Fitting a minibinder to the edge of a DUF306 domain

An arginine sits on a loop just past the end of a strand, offering a binder both a positive charge and a long stem to lean on. It belongs to our target, a DUF306 domain-containing protein from Arenimonas sp. SCN 70-307. All structures and outcomes here are model predictions, so experiments might tell a different story.

Target sequence: MEPEAAESADGNAGAGAADAPAWQGVTWQIIEAGGAAVPEGSPASIEFNIEGQVTGNSGCNRFTGGYVAEGDGLTFQPIAGTRMMCPPEAMAVETAVFAVLQGQARVSVDADGRLVVEGAGGTLVAVPAN

Starting 77-residue minibinder: NDFDLEVEIYYKDGKLNVYLSSEEFPEEFFFQGELISAKTLKKLFKTLFKMNGYSDEEIEKFLDKLIEEYDKFLAEQ

A model of the two together, with the target as the first chain:
Amino acid sequence: MEPEAAESADGNAGAGAADAPAWQGVTWQIIEAGGAAVPEGSPASIEFNIEGQVTGNSGCNRFTGGYVAEGDGLTFQPIAGTRMMCPPEAMAVETAVFAVLQGQARVSVDADGRLVVEGAGGTLVAVPAN
Amino acid sequence: NDFDLEVEIYYKDGKLNVYLSSEEFPEEFFFQGELISAKTLKKLFKTLFKMNGYSDEEIEKFLDKLIEEYDKFLAEQ
């Protein structure tokens, strides 16, 4: 368990302000998953921490899992979570979110400051949470 | 009070399944995926329990039970 081997400890002098990807360490409010808008008021959210964990809310259930990043490539590892049943609308959001968070994906922050995660199972778009 | 954590571990359709439940709390916790080390499973559930607001003391009790059952499962394979 060595995700904390990352350089979180010392503000690496050679890397300065550009050390971490713009998407890491930010709590993101998911606004679109699988091409469909996520309803206002949904708890759907995602965060990528420097220890290699992706965490959040699927729109219904809380989740956590591992990820590995190389450049703009992400590889998602299996996810653990809670198992609640929610209304069908929220379950549809959950299904779409989890479809993106499997296997390999590409991640970027676009010109409008939005997180974009493009996986084989679909695309997730998010904005910084307040 | 003591939390009696129920742990169910099995293979189904080529995937490891881990369910955690208790009469003491409303959530069920779940993992499904490839076989992983006890260390990795512990980290996943530790994070999940913290996200759900359990105290460090409660979490250590849950994790001790989880890993005890996982080690038994692995030994029986």
């Amino acid at each position: 368990m060595e995700p904390e081997a990352a350089e979180s400890a010392d503000g690496n002098a050679g890397a300065g302000a550009a050390d971490a990807p713009a998407w890491q360490g930010v709590t993101w409010q998911i606004i679109e998953a699988g091409g469909a808008a996520v309803p206002e008021g949904s708890p759907a959210s995602i965060e990528f921490n420097i220890e290699g964990q992706v965490t959040g809310n699927s729109g219904c259930n809380r989740f956590t899992g591992g990820y590995v990043a190389e450049g703009d490539g992400l590889t998602f590892q299996p996810i653990a979570g809670t198992r609640m049943m929610c209304p069908p609308e929220a379950m549809a959001v959950e299904t779409a979110v989890f479809a993106v968070l499997q296997g390999q994906a590409r991640v970027s922050v676009d010109a409008d400051g939005r997180l974009v995660v493009e996986g084989a199972g679909g695309t997730l778009v998010a904005v910084p949470a307040n | 009070n003591d939390f009696d954590l129920e742990v169910e571990i099995y293979y189904k359709d080529g995937k490891l399944n881990v369910y955690l439940s208790s009469e003491e709390f409303p959530e069920e916790f779940f993992f499904q995926g490839e076989l992983i080390s006890a260390k990795t499973l512990k980290k996943l559930f530790k994070t999940l329990f913290k996200m759900n607001g359990y105290s460090d003391e409660e979490i250590e009790k849950f994790l001790d039970k989880l890993i005890e059952e996982y080690d038994k499962f692995l030994a029986e394979q």

That arginine is the target's R83. The binder's third strand runs alongside target residues 78 to 83, with backbone hydrogen bonds to G81 and R83, while its first helix covers the neighboring surface around the target's R62 and T64. All mutations are in the binder, and each mutant is compared with the baseline, the best design so far.

Is the mutant with F30->I and Q32->R a stronger binder than the starting design? Prediction: yes, stronger. On the third strand, I30 keeps the backbone hydrogen bond to the target's G81 and still rests against R83. R32, like the glutamine before it, only grazes the target's P78 and I79, and the binder's F45 now meets the target's A80. Isoleucine favors strands, which may help, but neither mutation is tested alone. Both enter the baseline.

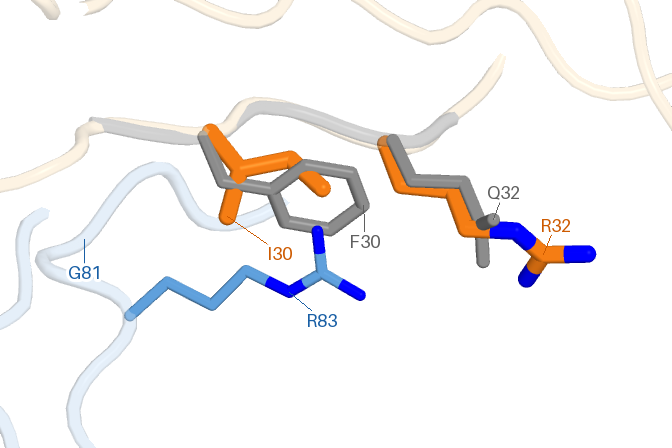
F30->I and Q32->R near the target's G81 and R83, with old side chains in gray, new ones in orange and target residues in blue. The close-ups each come from a single predicted structure, whose polar contacts are dashed; the text follows the consensus of the predictions, so the two can differ.

In what direction, if any, does F31->V move binding? Prediction: sharply downward. The phenylalanine, also on the third strand, lies against the target's P78 and A80. Valine reaches both and adds I79, but the binder's F45 loses touch with A80. The smaller side chain may leave this patch underfilled in the present design, so the baseline stays.

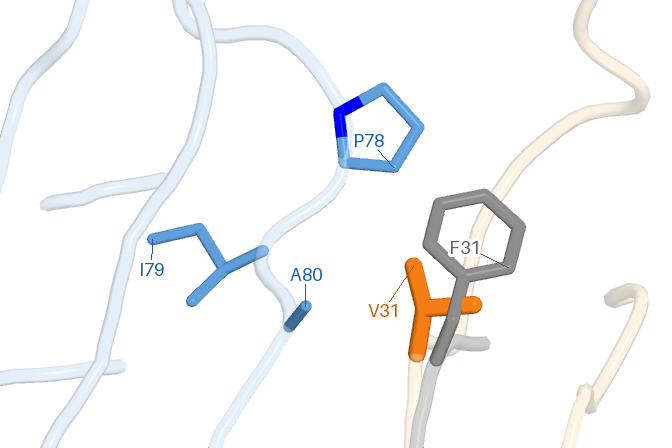
F31->V beside the target's P78, I79 and A80.

Is binding impaired by F31->Y, E34->D and F45->I? Prediction: yes, impaired. Y31 keeps the ring's contacts with the target's P78 and A80. The shorter D34, in the loop after the strand, no longer reaches P78, and I45 in the first helix hardly meets A80. Thinner coverage of this nonpolar patch could explain the decline.

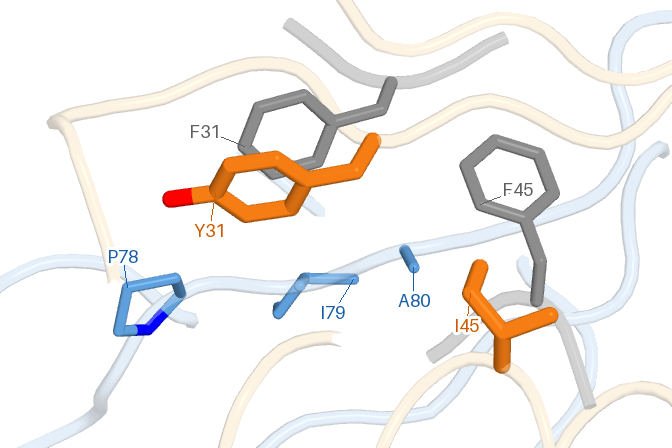
F31->Y and F45->I near the target's P78, I79 and A80.

Compared with the baseline, does the mutant with I30->V, F31->L and L44->F bind better? Prediction: no, binding declines. V30 preserves the strand pairing, L31 adds the target's I79 to its contacts, and the binder's I36 reaches P78. In the helix, L44 sits on the target's T64 and G65, whereas F44 leaves T64 for G65, G66 and Q77. The ring may be too bulky for the leucine's place, though the other mutations could share the blame.

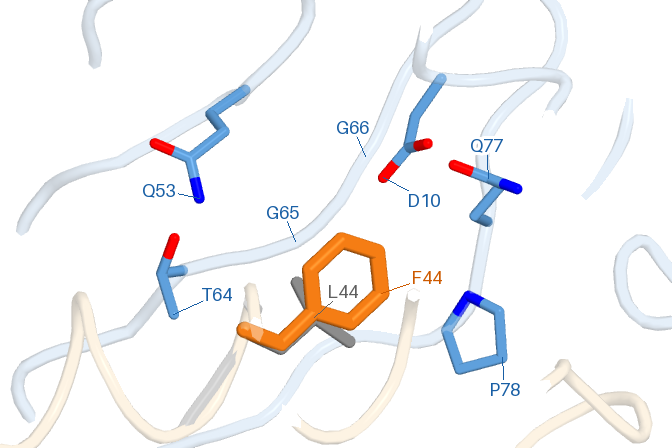
L44->F, with the old binder laid onto the new pose, near target residues including T64, G65, G66 and Q77.

Would D56->E make binding weaker or stronger? Prediction: probably neither, the two are roughly equal. Position 56 is in the second helix, and neither acid holds a lasting contact with the target. The binder's R32 turns up near the like-charged target R83, with no evident cost. D56 stays.

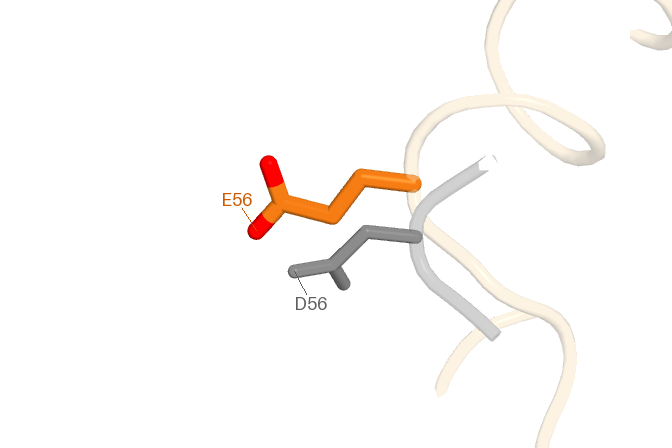
D56->E, with no target residue close enough to draw.

Tighter or looser binding after Y19->D? Prediction: tighter. The tyrosine on the second strand leans on the target's R83, while the aspartate only brushes it. Elsewhere, the binder's E28 settles against R83, its L48 reaches the target's R62, and its R32 sits close to R83. A negative charge beside these arginines plausibly matters more than the lost ring. This single mutation joins the baseline.

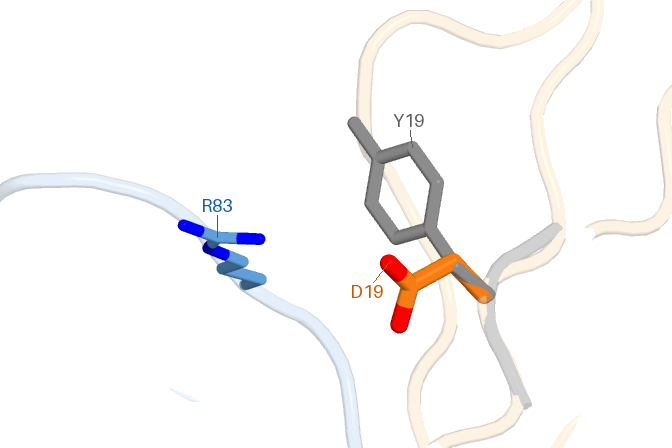
Y19->D next to the target's R83.

Does the mutant with E28->W, K43->Y and N52->E bind more strongly than the baseline? Prediction: no, more weakly. On the third strand, W28 keeps the backbone hydrogen bond to the target's R83 but gives up the glutamate's packing and salt bridge. In the helix, Y43 adds a hydrogen bond to the target's Q53, and E52 trades a hydrogen bond with the target's R62 for a salt bridge while also touching T82. These gains do not rescue the mutant, perhaps because tryptophan fits poorly beside R83.

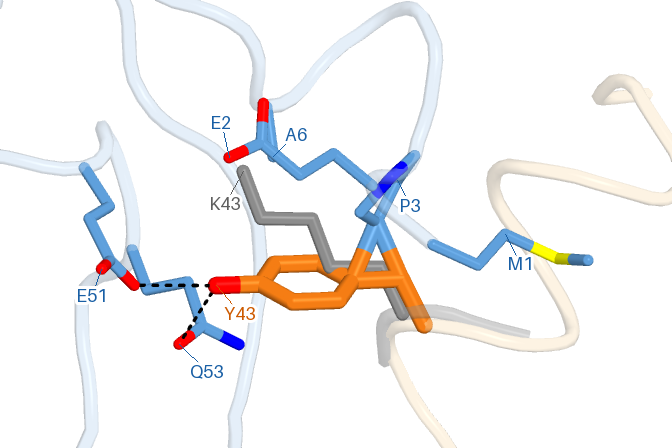
K43->Y with the target's Q53, E51 and residues near its N-terminus.

Which way, if any, does K46->R shift binding? Prediction: it stays put. Although position 46 belongs to the first helix, neither side chain engages the target steadily, and the charge is unchanged. The baseline keeps its lysine.

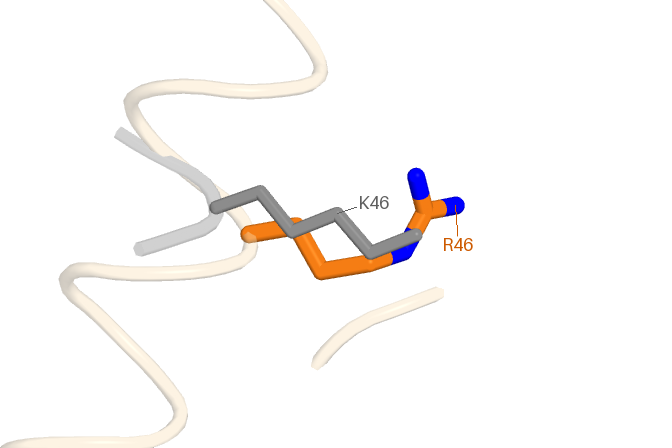
K46->R, with no target residue within drawing range.

Do E28->A, F29->M, R32->S and L48->A impair binding? Prediction: yes, severely. The mutant has no reliable docked arrangement, so its contacts cannot be read. In the baseline, E28 and R32 lie by the target's R83, F29 rests on T82, and L48 spans R62, T64, A80 and G81. Shrinking that central leucine and removing the ring could hollow out the interface, but no single cause can be picked out.

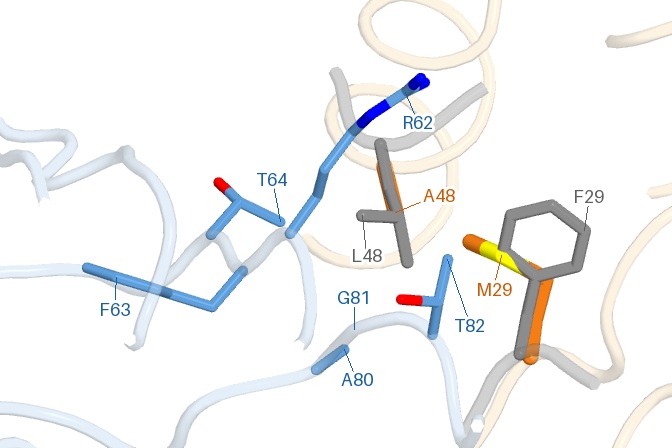
L48->A and F29->M around the target's R62, T64, A80, G81 and T82.

Is binding improved over the baseline by D19->Q, E28->G, F45->Q and M51->R? Prediction: no, it falls steeply, and again the binder cannot be placed with confidence. The mutant loses acids near the target's R83, puts flexible glycine in the pairing strand, and makes the contact with A80 polar. It also replaces a methionine lying on the target's T55 and G56 with a positive charge near R62. Any of these could hurt.

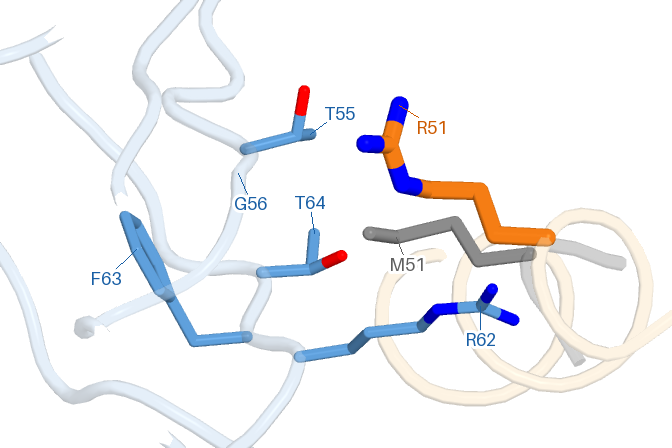
M51->R near the target's T55, G56, R62, F63 and T64.

Would E34->P weaken or strengthen binding? Prediction: most likely neither. Proline touches the target's P78 just as glutamate does, suggesting that this loop contact needs no charge. The binder's F45 slips off the target's A80 without a clear penalty. The mutation is not kept.

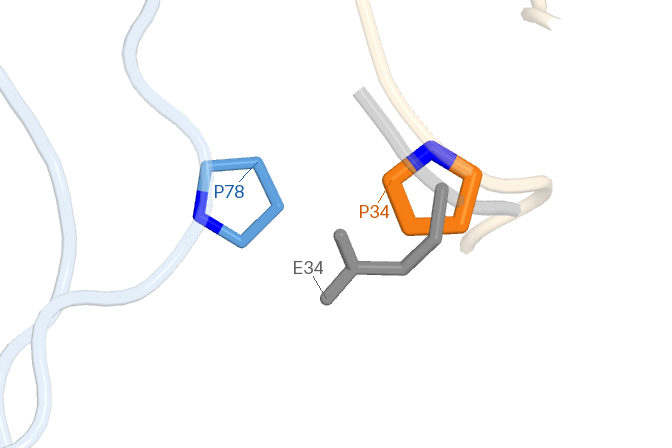
E34->P beside the target's P78.

Tighter or looser after E28->Q, F29->E, K43->R and L48->D? Prediction: much looser, with no dependable pose. Q28 removes the charge that pairs with the target's R83, and R43 is a mild swap at a position beside the target's Q53. The likelier trouble is that acids replace the greasy side chains covering the target's T82, T64 and A80, since burying a charge is costly.

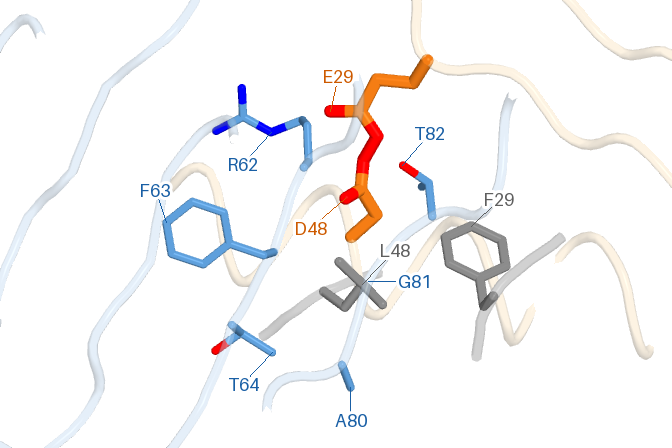
L48->D and F29->E around the target's R62, T64, A80, G81 and T82.

Is the mutant with F29->Q and E34->W stronger than the baseline? Prediction: no, far weaker, and its position on the target is uncertain. Glutamine removes the ring from the target's T82, while tryptophan brings bulk to the loop by P78. Every mutant lacking F29 has lost its pose, which hints that the ring matters, though it is never changed alone.

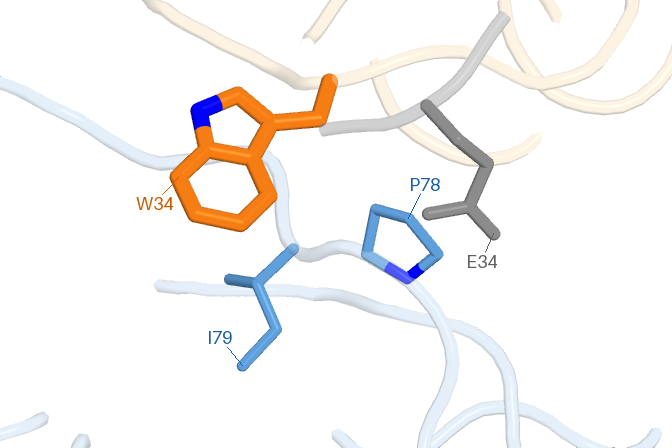
E34->W near the target's P78 and I79, with the mutant laid onto the earlier design's pose.

In what direction do I30->V, F31->V and N52->E move binding? Prediction: upward. V30 keeps its hold on the target's G81 and R83, V31 touches just A80, and E52 forms the salt bridge with R62 and rests on T82. The strand pairing lengthens as the binder's R32 makes a backbone hydrogen bond to the target's I79 and leaves R83. The binder's N17 also hydrogen bonds to R83, while its E27 and K43 lose their packing.

Each of these mutations has appeared in a mutant predicted to be weaker, and F31->V alone was very damaging on an earlier baseline. Context evidently matters, and perhaps the smaller strand residues together let the backbones sit closer. All three are carried forward.

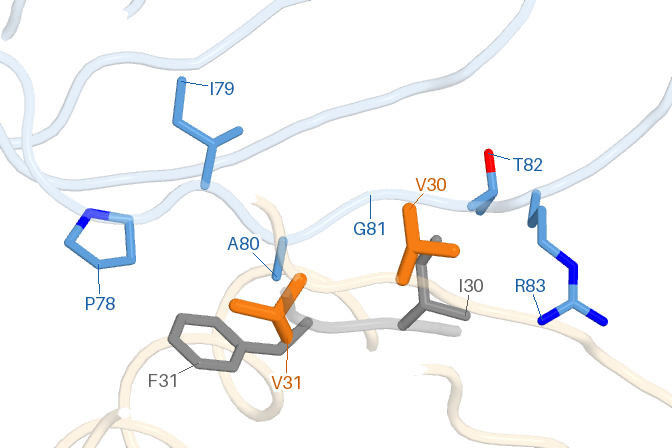
I30->V and F31->V along the target's P78 to R83.

Is binding impaired by N17->F, E23->D, E28->A and I36->V? Prediction: not at all, it is enhanced. On the second strand, F17 swaps a hydrogen bond to the target's R83 for packing, and aromatic rings generally suit arginine's flat end. A28 loses the salt bridge but keeps its backbone hydrogen bond and packing with R83, so an acid is not essential there. In the loops, V36 still touches the target's P78, and position 23 stays out of contact. The credit cannot be divided, and the whole set enters the baseline.

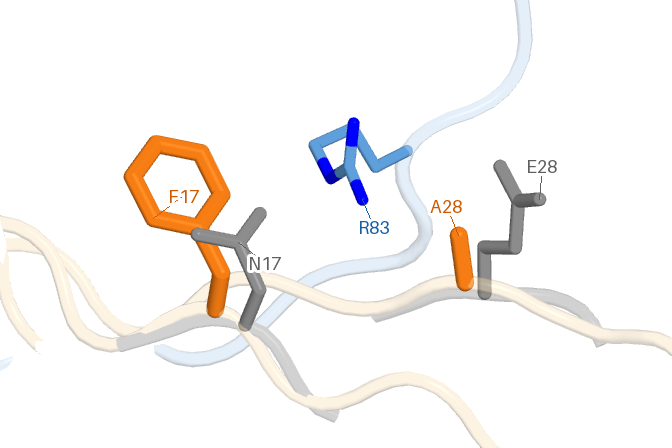
E28->A and N17->F around the target's R83.

Against this baseline, does E34->P improve binding? Prediction: no, binding is on a par. Glutamate and proline now both merely skim the target's P78, leaving little to gain or lose. E34 stays.

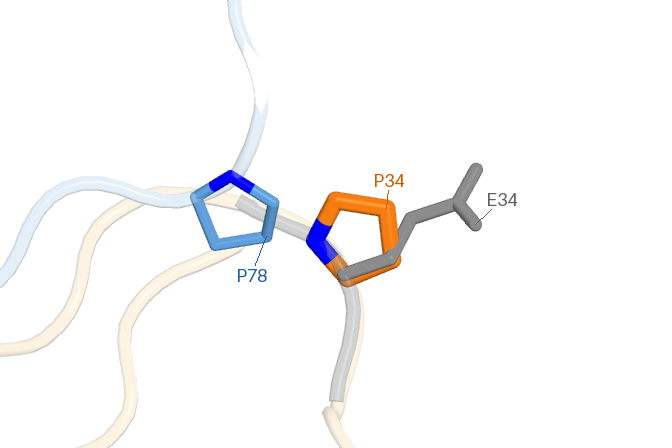
E34->P and the target's P78.

Would G33->E make binding weaker or stronger? Prediction: weaker, most likely. The glycine, just past the third strand, scarcely meets the target's P78. Glutamate presses against it, and the binder's L44 gains contact with the target's T64, so the contacts do not explain the decline. The loop may need glycine's flexibility, and G33 stays.

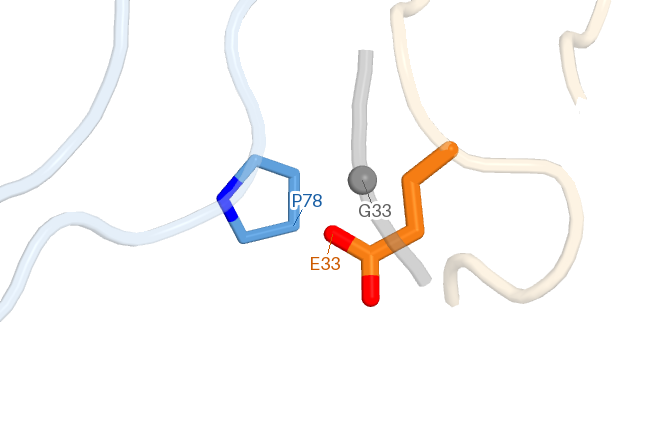
G33->E beside the target's P78.

The best design overall is the baseline completed by N17->F, E23->D, E28->A and I36->V. It is predicted to bind far better than the start, with a confidently modelled interface.

Final sequence: NDFDLEVEIYYKDGKLFVDLSSDEFPEAFVVRGELVSAKTLKKLFKTLFKMEGYSDEEIEKFLDKLIEEYDKFLAEQ

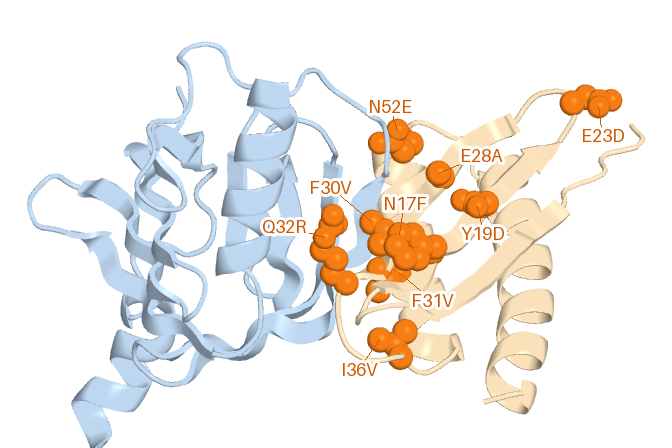
The final complex, with the target in pale blue, the binder in pale orange and side chains that differ from the start as orange spheres.

So what does this target want? The predictions favor a binder strand whose residues 28, 30 and 32 pair through the backbone with the target's R83, G81 and I79. Small side chains at 28, 30 and 31 work in the final combination, with F29 covering the target's T82. Charges are matched: in the final model, the binder's D19 forms a salt bridge with the target's R83, which also rests against the binder's F17, and the binder's E52 pairs with the target's R62. The binder's R32 reaches the target's E94 and lies on F98.

In the binder's helix, the predictions favor keeping L44, T47 and L48 over the target's T64, G65, A80 and G81, and M51 against R62. They argue against glutamate at binder position 33 and against shrinking 31 in isolation. More tentatively, since these mutations come in groups, they discourage polar or smaller residues at 29 and 48, arginine at 51, and bulky rings at 28 and 44.